# A nanobody against an ArsR family regulator from Mesorhizobium

The surface this nanobody covered was made mainly of a helix, the loop after it and a β-strand, all near the C-terminal end of the target chain. The target was an ArsR family transcriptional regulator from Mesorhizobium, and the sequence used may represent only one domain of it. Every statement about binding here was inferred from computed structures, and nothing was measured.

Target sequence: MVDDLDRRILTALQKNNRLSFAELAELVGSSAASCMRRVNKLRLDGVIVADISLVDPKALGKSLTVVVTVELDRERLDLVDDFKRAMRAAKEITQCYMVTGDADFVLIVAVEDVEAFDVFVKTKLYTNPNIRKFKSMIALDRVKFEPRVTV

Starting nanobody: QVQLQESGGGLVQAGGSLRLSCAASGTTISGYDVGWYRQAPGKEREFVATIDIGGRTNYADSVKGRFTISRDNAKNTVYLQMNSLKPEDTAVYYCAVFPSLLSDFYDYEIYWGQGTQVTVSS

Residues are numbered sequentially along each chain, not by an antibody scheme. On the target, the helix presented Val114 through Thr123, the loop carried Tyr126, and the strand ran from Arg132 to Ile138. The nanobody laid CDR3 along the strand and against the helix, while CDR1, CDR2 and several framework residues covered more of the helix and the loop. Each mutant was made from the best design so far, called the reference, and compared with it.

## CDR2 at the helix and CDR3 along the strand

Once N58F was introduced, the nanobody was predicted to bind far more loosely. Its Asn58, in CDR2, had only grazed Val119 and Thr123 on the target helix. The mutant could not be docked with confidence, so its contacts could not be read, though a broad, rigid ring may simply have been too much for the space.

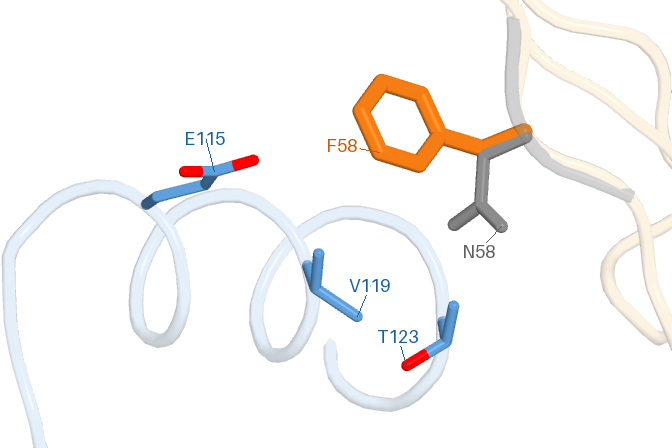
N58F laid onto the reference pose near target Glu115, Val119 and Thr123, with the old side chain in gray, the new one in orange and target residues in blue. Dashes in these pictures mark polar contacts in a single prediction; the text goes by what most predictions agree on, which may be fewer bonds.

With D107V, the nanobody appeared in the models to bind less tightly. Asp107 in CDR3 had formed a salt bridge with target Lys133 and rested against Lys135, and valine kept only the Lys135 contact. Removing a negative charge beside these lysines was the likely cost.

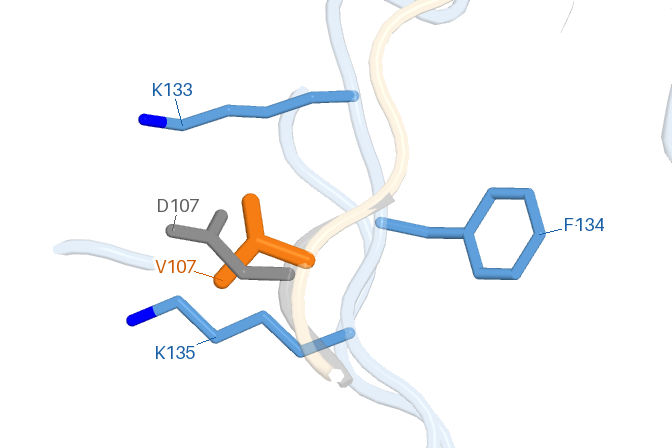
D107V beside target Lys133, Phe134 and Lys135.

In the predictions, Y108I appeared neutral. Like the tyrosine, the nanobody's isoleucine lay against target Phe134 and made a backbone-to-backbone hydrogen bond with it, a bond that needs no particular side chain. Nearby, CDR3 lost the hydrogen bond from Phe105 to target Ser136 and the packing of Asp107 against target Lys135, without evident penalty.

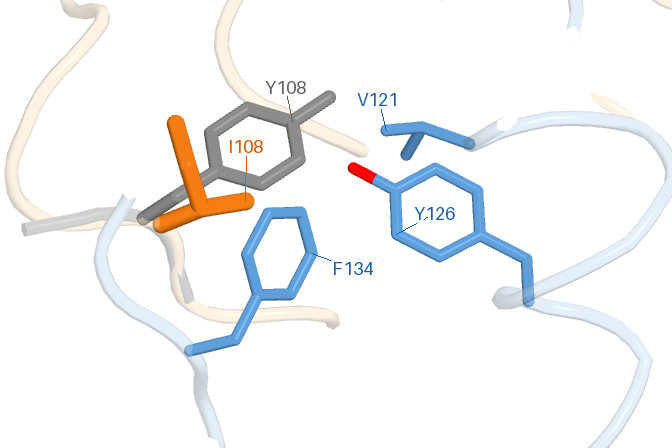
Y108I with target Val121, Tyr126 and Phe134.

When introduced into CDR3, L101R impaired predicted binding. Leu101 had nestled against Phe117 and Asp118 of the target helix, whereas arginine found no lasting partner, and the nanobody's Phe105 also lost its packing against target Ser136. Although Asp118 might have seemed to invite a positive charge, the site apparently preferred a compact hydrophobic group.

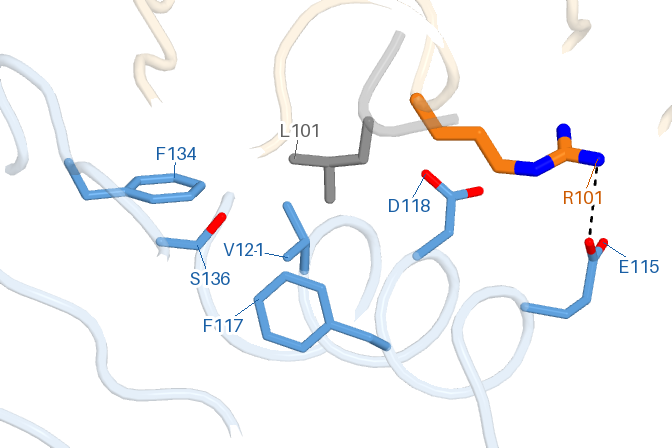
L101R among target residues including Phe117, Asp118, Val121 and Phe134.

## Around the target's Lys122, Tyr126 and Lys135

With D33E in place, the nanobody's hold was expected to loosen. Asp33 in CDR1 both lay against target Lys122 and formed a salt bridge with it, despite the like charge of target Asp118 close by. Glutamate kept the bridge and the awkward neighbor but lost the packing, which suggested that one extra methylene spoiled a close fit. Farther off, framework Glu44 was no longer near target Asp82, and any relief from that repulsion did not compensate.

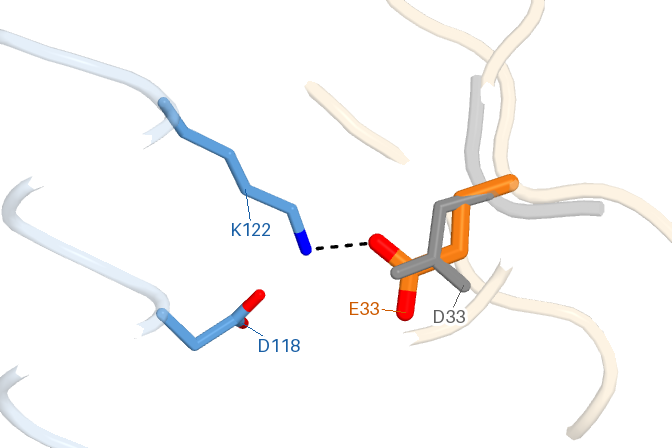
D33E beside target Asp118 and Lys122.

Once I110L was made, the nanobody was predicted to bind as before. Both side chains, near the end of CDR3, leaned on Tyr126 in the target loop. This contact seemed to accept either branching pattern in a hydrocarbon of the same size.

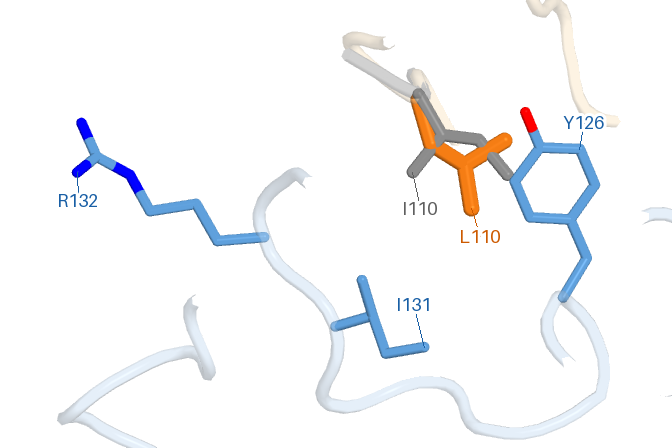
I110L with target Tyr126, Ile131 and Arg132.

With Y106E, the modelled nanobody appeared to bind just as tightly. Its Tyr106 had lain across target Lys135 and Met137, while glutamate only brushed Lys135, and the neighboring Phe105 lost touch with target Val66. Either the lost packing contributed little, or a negative charge near the strand's lysines made up for it.

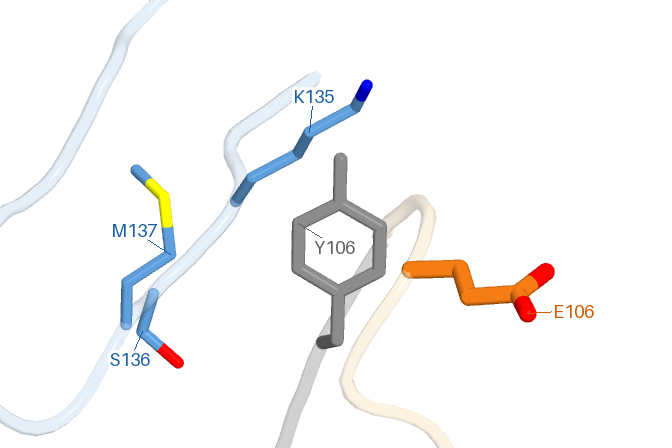
Y106E over target Lys135, Ser136 and Met137.

By the calculations, V34A also appeared neutral. Neither valine nor alanine at this CDR1 position made a persistent contact with the target, so trimming the side chain took nothing directly from the interface.

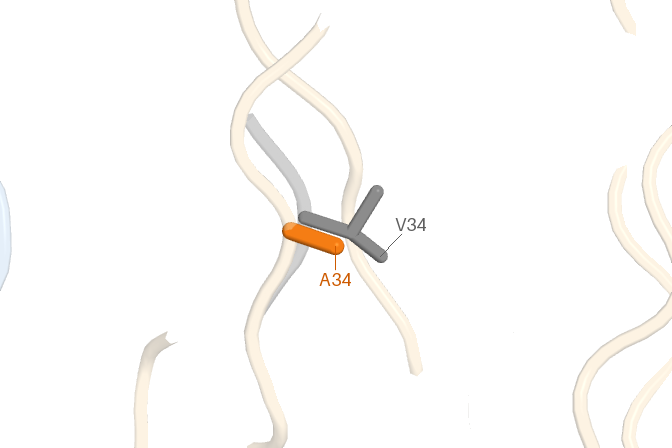
V34A, with no target residue close enough to be drawn.

## The helix face and the adjoining strand

When placed in CDR3, L101I improved predicted binding. Isoleucine retained leucine's contacts with target Phe117 and Asp118 and also reached Phe134 on the strand. Moving the branch closer to the backbone probably gave a better fit where helix and strand met, without sacrificing hydrophobic character. This mutant became the reference.

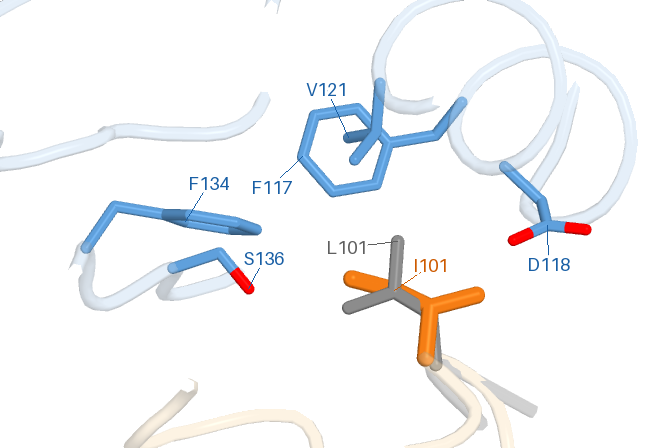
L101I among target Phe117, Asp118, Val121, Phe134 and Ser136.

With F98R present, the nanobody's hold was expected to loosen sharply. Phe98 in CDR3 had sat against target Lys122 and Tyr126, and the mutant yielded no reliable model of the complex. Plausibly the mutation did harm in two ways, removing a ring that suited the tyrosine and the lysine's hydrocarbon stem while bringing a positive charge up to that lysine.

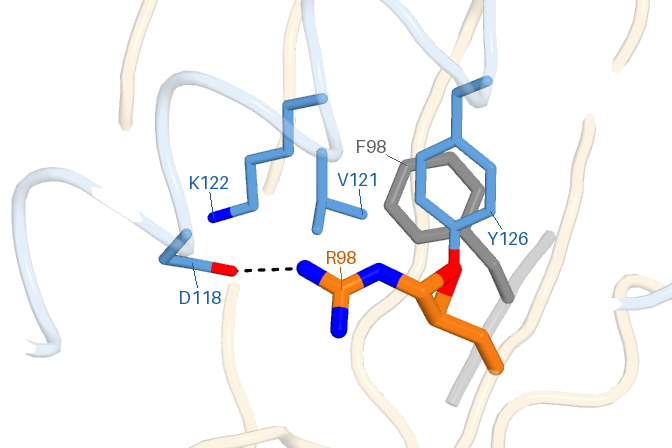
F98R with target Asp118, Val121, Lys122 and Tyr126.

Once F105P was introduced, the nanobody was predicted to bind more loosely. In the reference, its Phe105 contacted target Val114, Phe117, Ser136 and Ile138, and hydrogen-bonded to Ser136 through the backbone. Proline merely skimmed Lys135 and Ser136, and the backbone bond between the nanobody's Tyr106 and target Ser136 disappeared too. Proline is small, constrains the chain and lacks an amide hydrogen, so it probably compromised both the hydrophobic contact and the pairing with the strand.

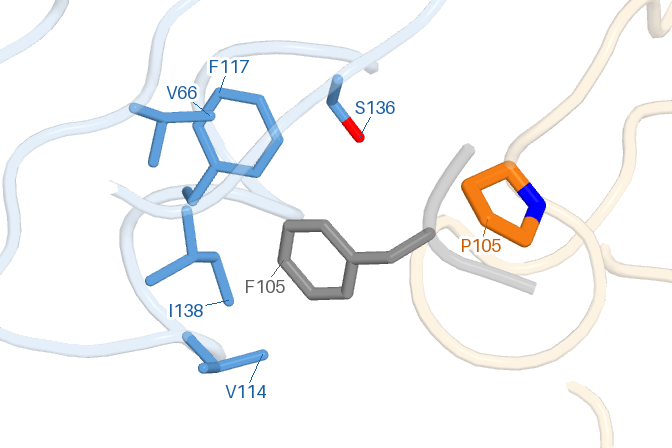
F105P with target Val66, Val114, Phe117, Ser136 and Ile138.

With N58L, the nanobody appeared in the models to bind more tightly. Where its asparagine had made only glancing contact with target Val119 and Thr123, leucine settled against Val119. Taken with the phenylalanine mutant, this suggested room for a moderate, flexible hydrophobic side chain but not for an aromatic ring. N58L joined L101I in the reference.

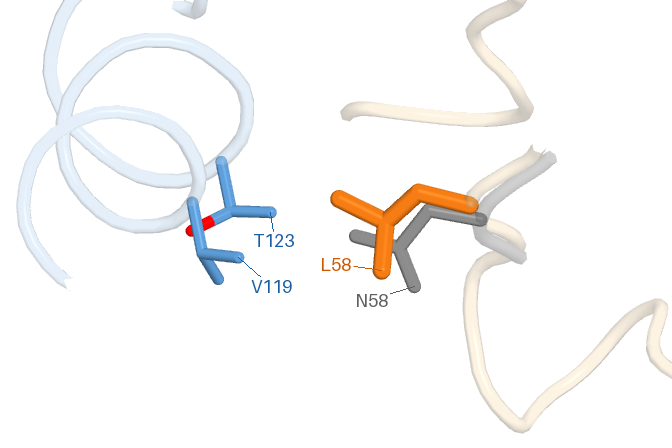
N58L beside target Val119 and Thr123.

In the predictions, D33Y appeared to compromise binding severely. No trustworthy pose emerged, so the new contacts were unknown. Tyrosine could not have replaced the salt bridge from the nanobody's Asp33 to target Lys122, and it added bulk where even glutamate had seemed too long.

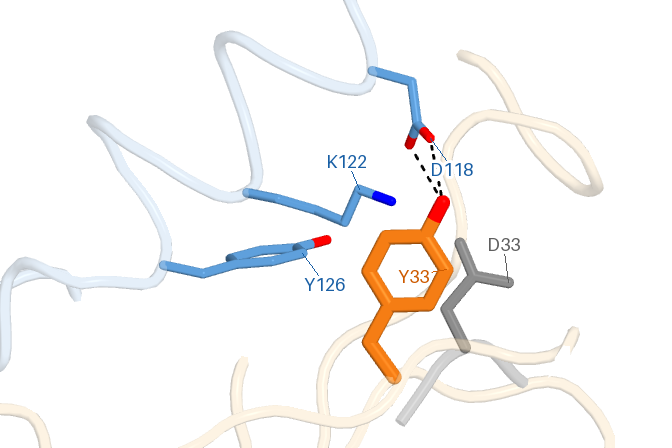
D33Y near target Asp118, Lys122 and Tyr126.

## The strand edge, CDR1 and the CDR3 loop

When introduced into CDR3, D107E had no appreciable effect on predicted binding. Glutamate stayed against target Lys135 but lost the salt bridge to Lys133, just as valine had. Since only valine was penalized, a negative charge near these lysines probably mattered more than that particular bridge.

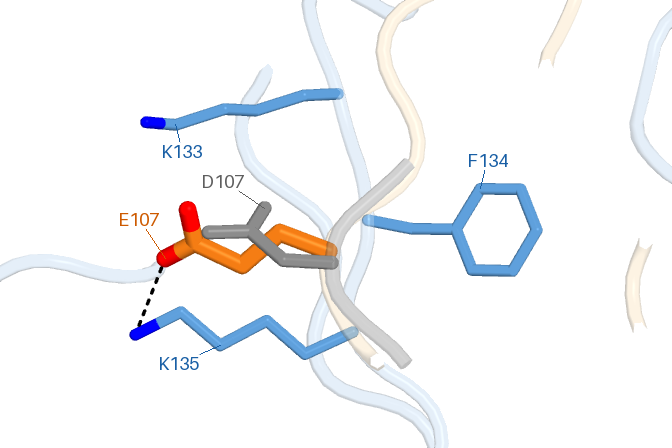
D107E beside target Lys133, Phe134 and Lys135.

With Y108H in place, the nanobody's hold was expected to tighten. Histidine preserved the backbone hydrogen bond and the packing with target Phe134, and added a hydrogen bond to target Ser136. Elsewhere in CDR3, Phe105 gained contact with target Met137, Asp107 exchanged its packing against target Lys135 for a salt bridge, and Ile110 lost contact with target Ile131. The smaller, polar ring seemed to offer the strand a bond that neither tyrosine nor isoleucine had made, though the neighboring adjustments may have shared in the gain. Y108H was carried into the reference.

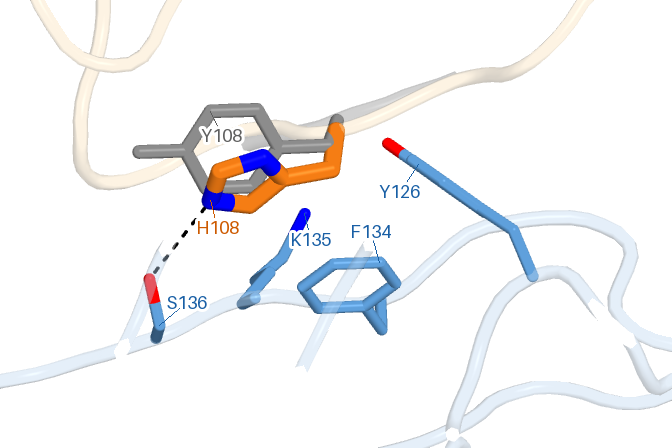
Y108H with target Tyr126, Phe134, Lys135 and Ser136.

Once Y106R was made, the nanobody was predicted to bind more loosely. Its Tyr106 had covered target Lys135 and Met137 and paired with the backbone of Ser136, whereas arginine only grazed Phe134, Lys135 and Ser136. In CDR3, Phe105 also lost target Val66 and Met137, although Asp107 regained its packing against Lys135. Glutamate had given up the ring harmlessly in an earlier reference, so the likelier problem was a positive charge beside a lysine-bearing strand, perhaps compounded by the lost backbone bond.

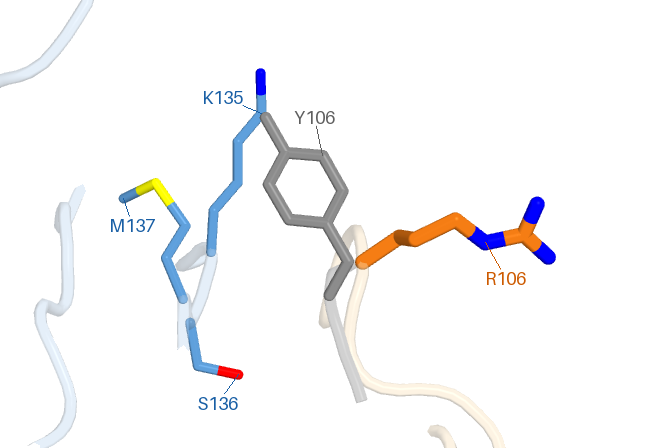
Y106R over target Lys135, Ser136 and Met137.

With D33F, the modelled nanobody appeared to bind far less tightly. Phenylalanine lay against target Lys122 and Tyr126, but the salt bridge was gone and the framework contacts rearranged. The nanobody's Tyr37 moved its hydrogen bond from the backbone of target Lys122 to that of Tyr126 and stopped packing against Tyr126 and Thr127, while its Glu44 and Phe47 picked up target Leu79 and Thr127, respectively. The ring seemed to have shifted the nanobody on its site, and the new contacts did not repay the losses.

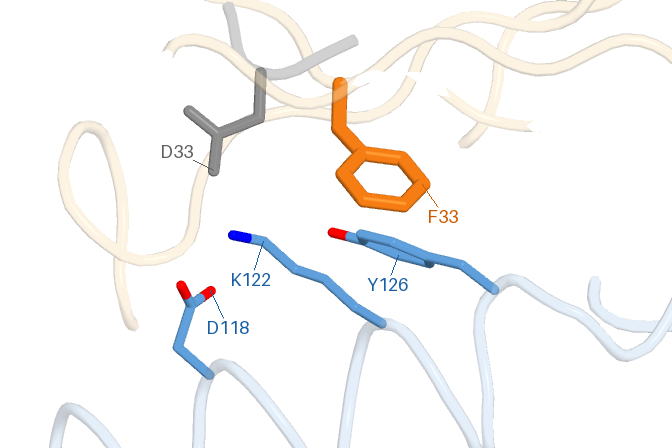
D33F near target Asp118, Lys122 and Tyr126.

By the calculations, S103I appeared neutral. Neither side chain at this CDR3 position engaged the target consistently, so the added hydrocarbon had nothing to bury against it. The nanobody's Phe105 lost its hydrogen bond to target Ser136 and its contact with Met137, with no clear effect on the outcome, and the mutation was not kept.

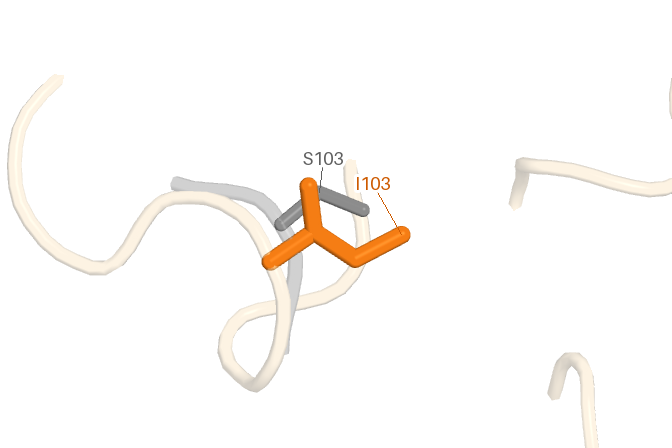
S103I, with no target residue close enough to be drawn.

## The interface as a whole

The best design carried N58L, L101I and Y108H. It was predicted to bind far better than the starting nanobody, and its interface was modelled with confidence.

Final nanobody: QVQLQESGGGLVQAGGSLRLSCAASGTTISGYDVGWYRQAPGKEREFVATIDIGGRTLYADSVKGRFTISRDNAKNTVYLQMNSLKPEDTAVYYCAVFPSILSDFYDHEIYWGQGTQVTVSS

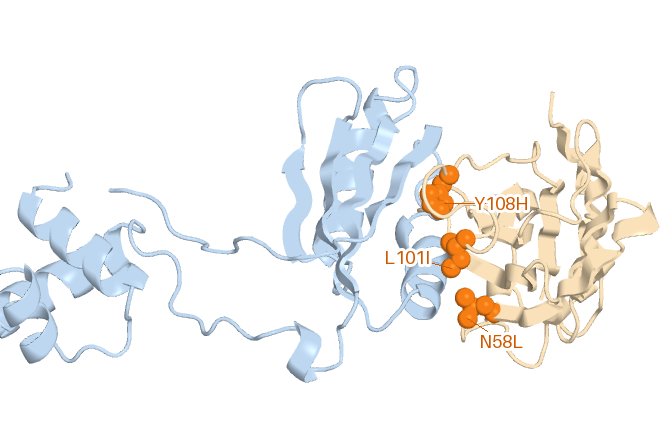
The final complex, with the target in pale blue, the nanobody in pale orange and the side chains that differ from the start as orange spheres.

On the target helix, the predictions favored a close fit around Lys122, with a short acid at nanobody position 33 and the phenylalanine retained at 98. They also favored medium-sized aliphatic side chains, with Leu58 against target Val119 and Ile101 against target Asp118. Ile101's contacts with the target's phenylalanines did not persist in the final model, so the reason for its advantage remained tentative.

Along the strand, the predictions favored keeping the backbone pairing with target Phe134 and Ser136. The preferred nanobody side chains were Phe105 in the hydrophobic patch around target Val66, Phe117 and Ile138, an acid at 107 near the lysines, and His108 to hydrogen-bond with Ser136. Nanobody positions 34, 103 and 110 tolerated the replacements tried, and 106 accepted an acid. The nanobody's Tyr37, Glu44, Arg45, Phe47, Thr50, Arg56 and Glu109 also contacted the target, but were never varied.

In the nanobody, the predictions argued against aromatic rings at 33 or 58, a longer acid at 33, proline at 105, loss of the charge at 107, and arginine at 98, 101 or 106.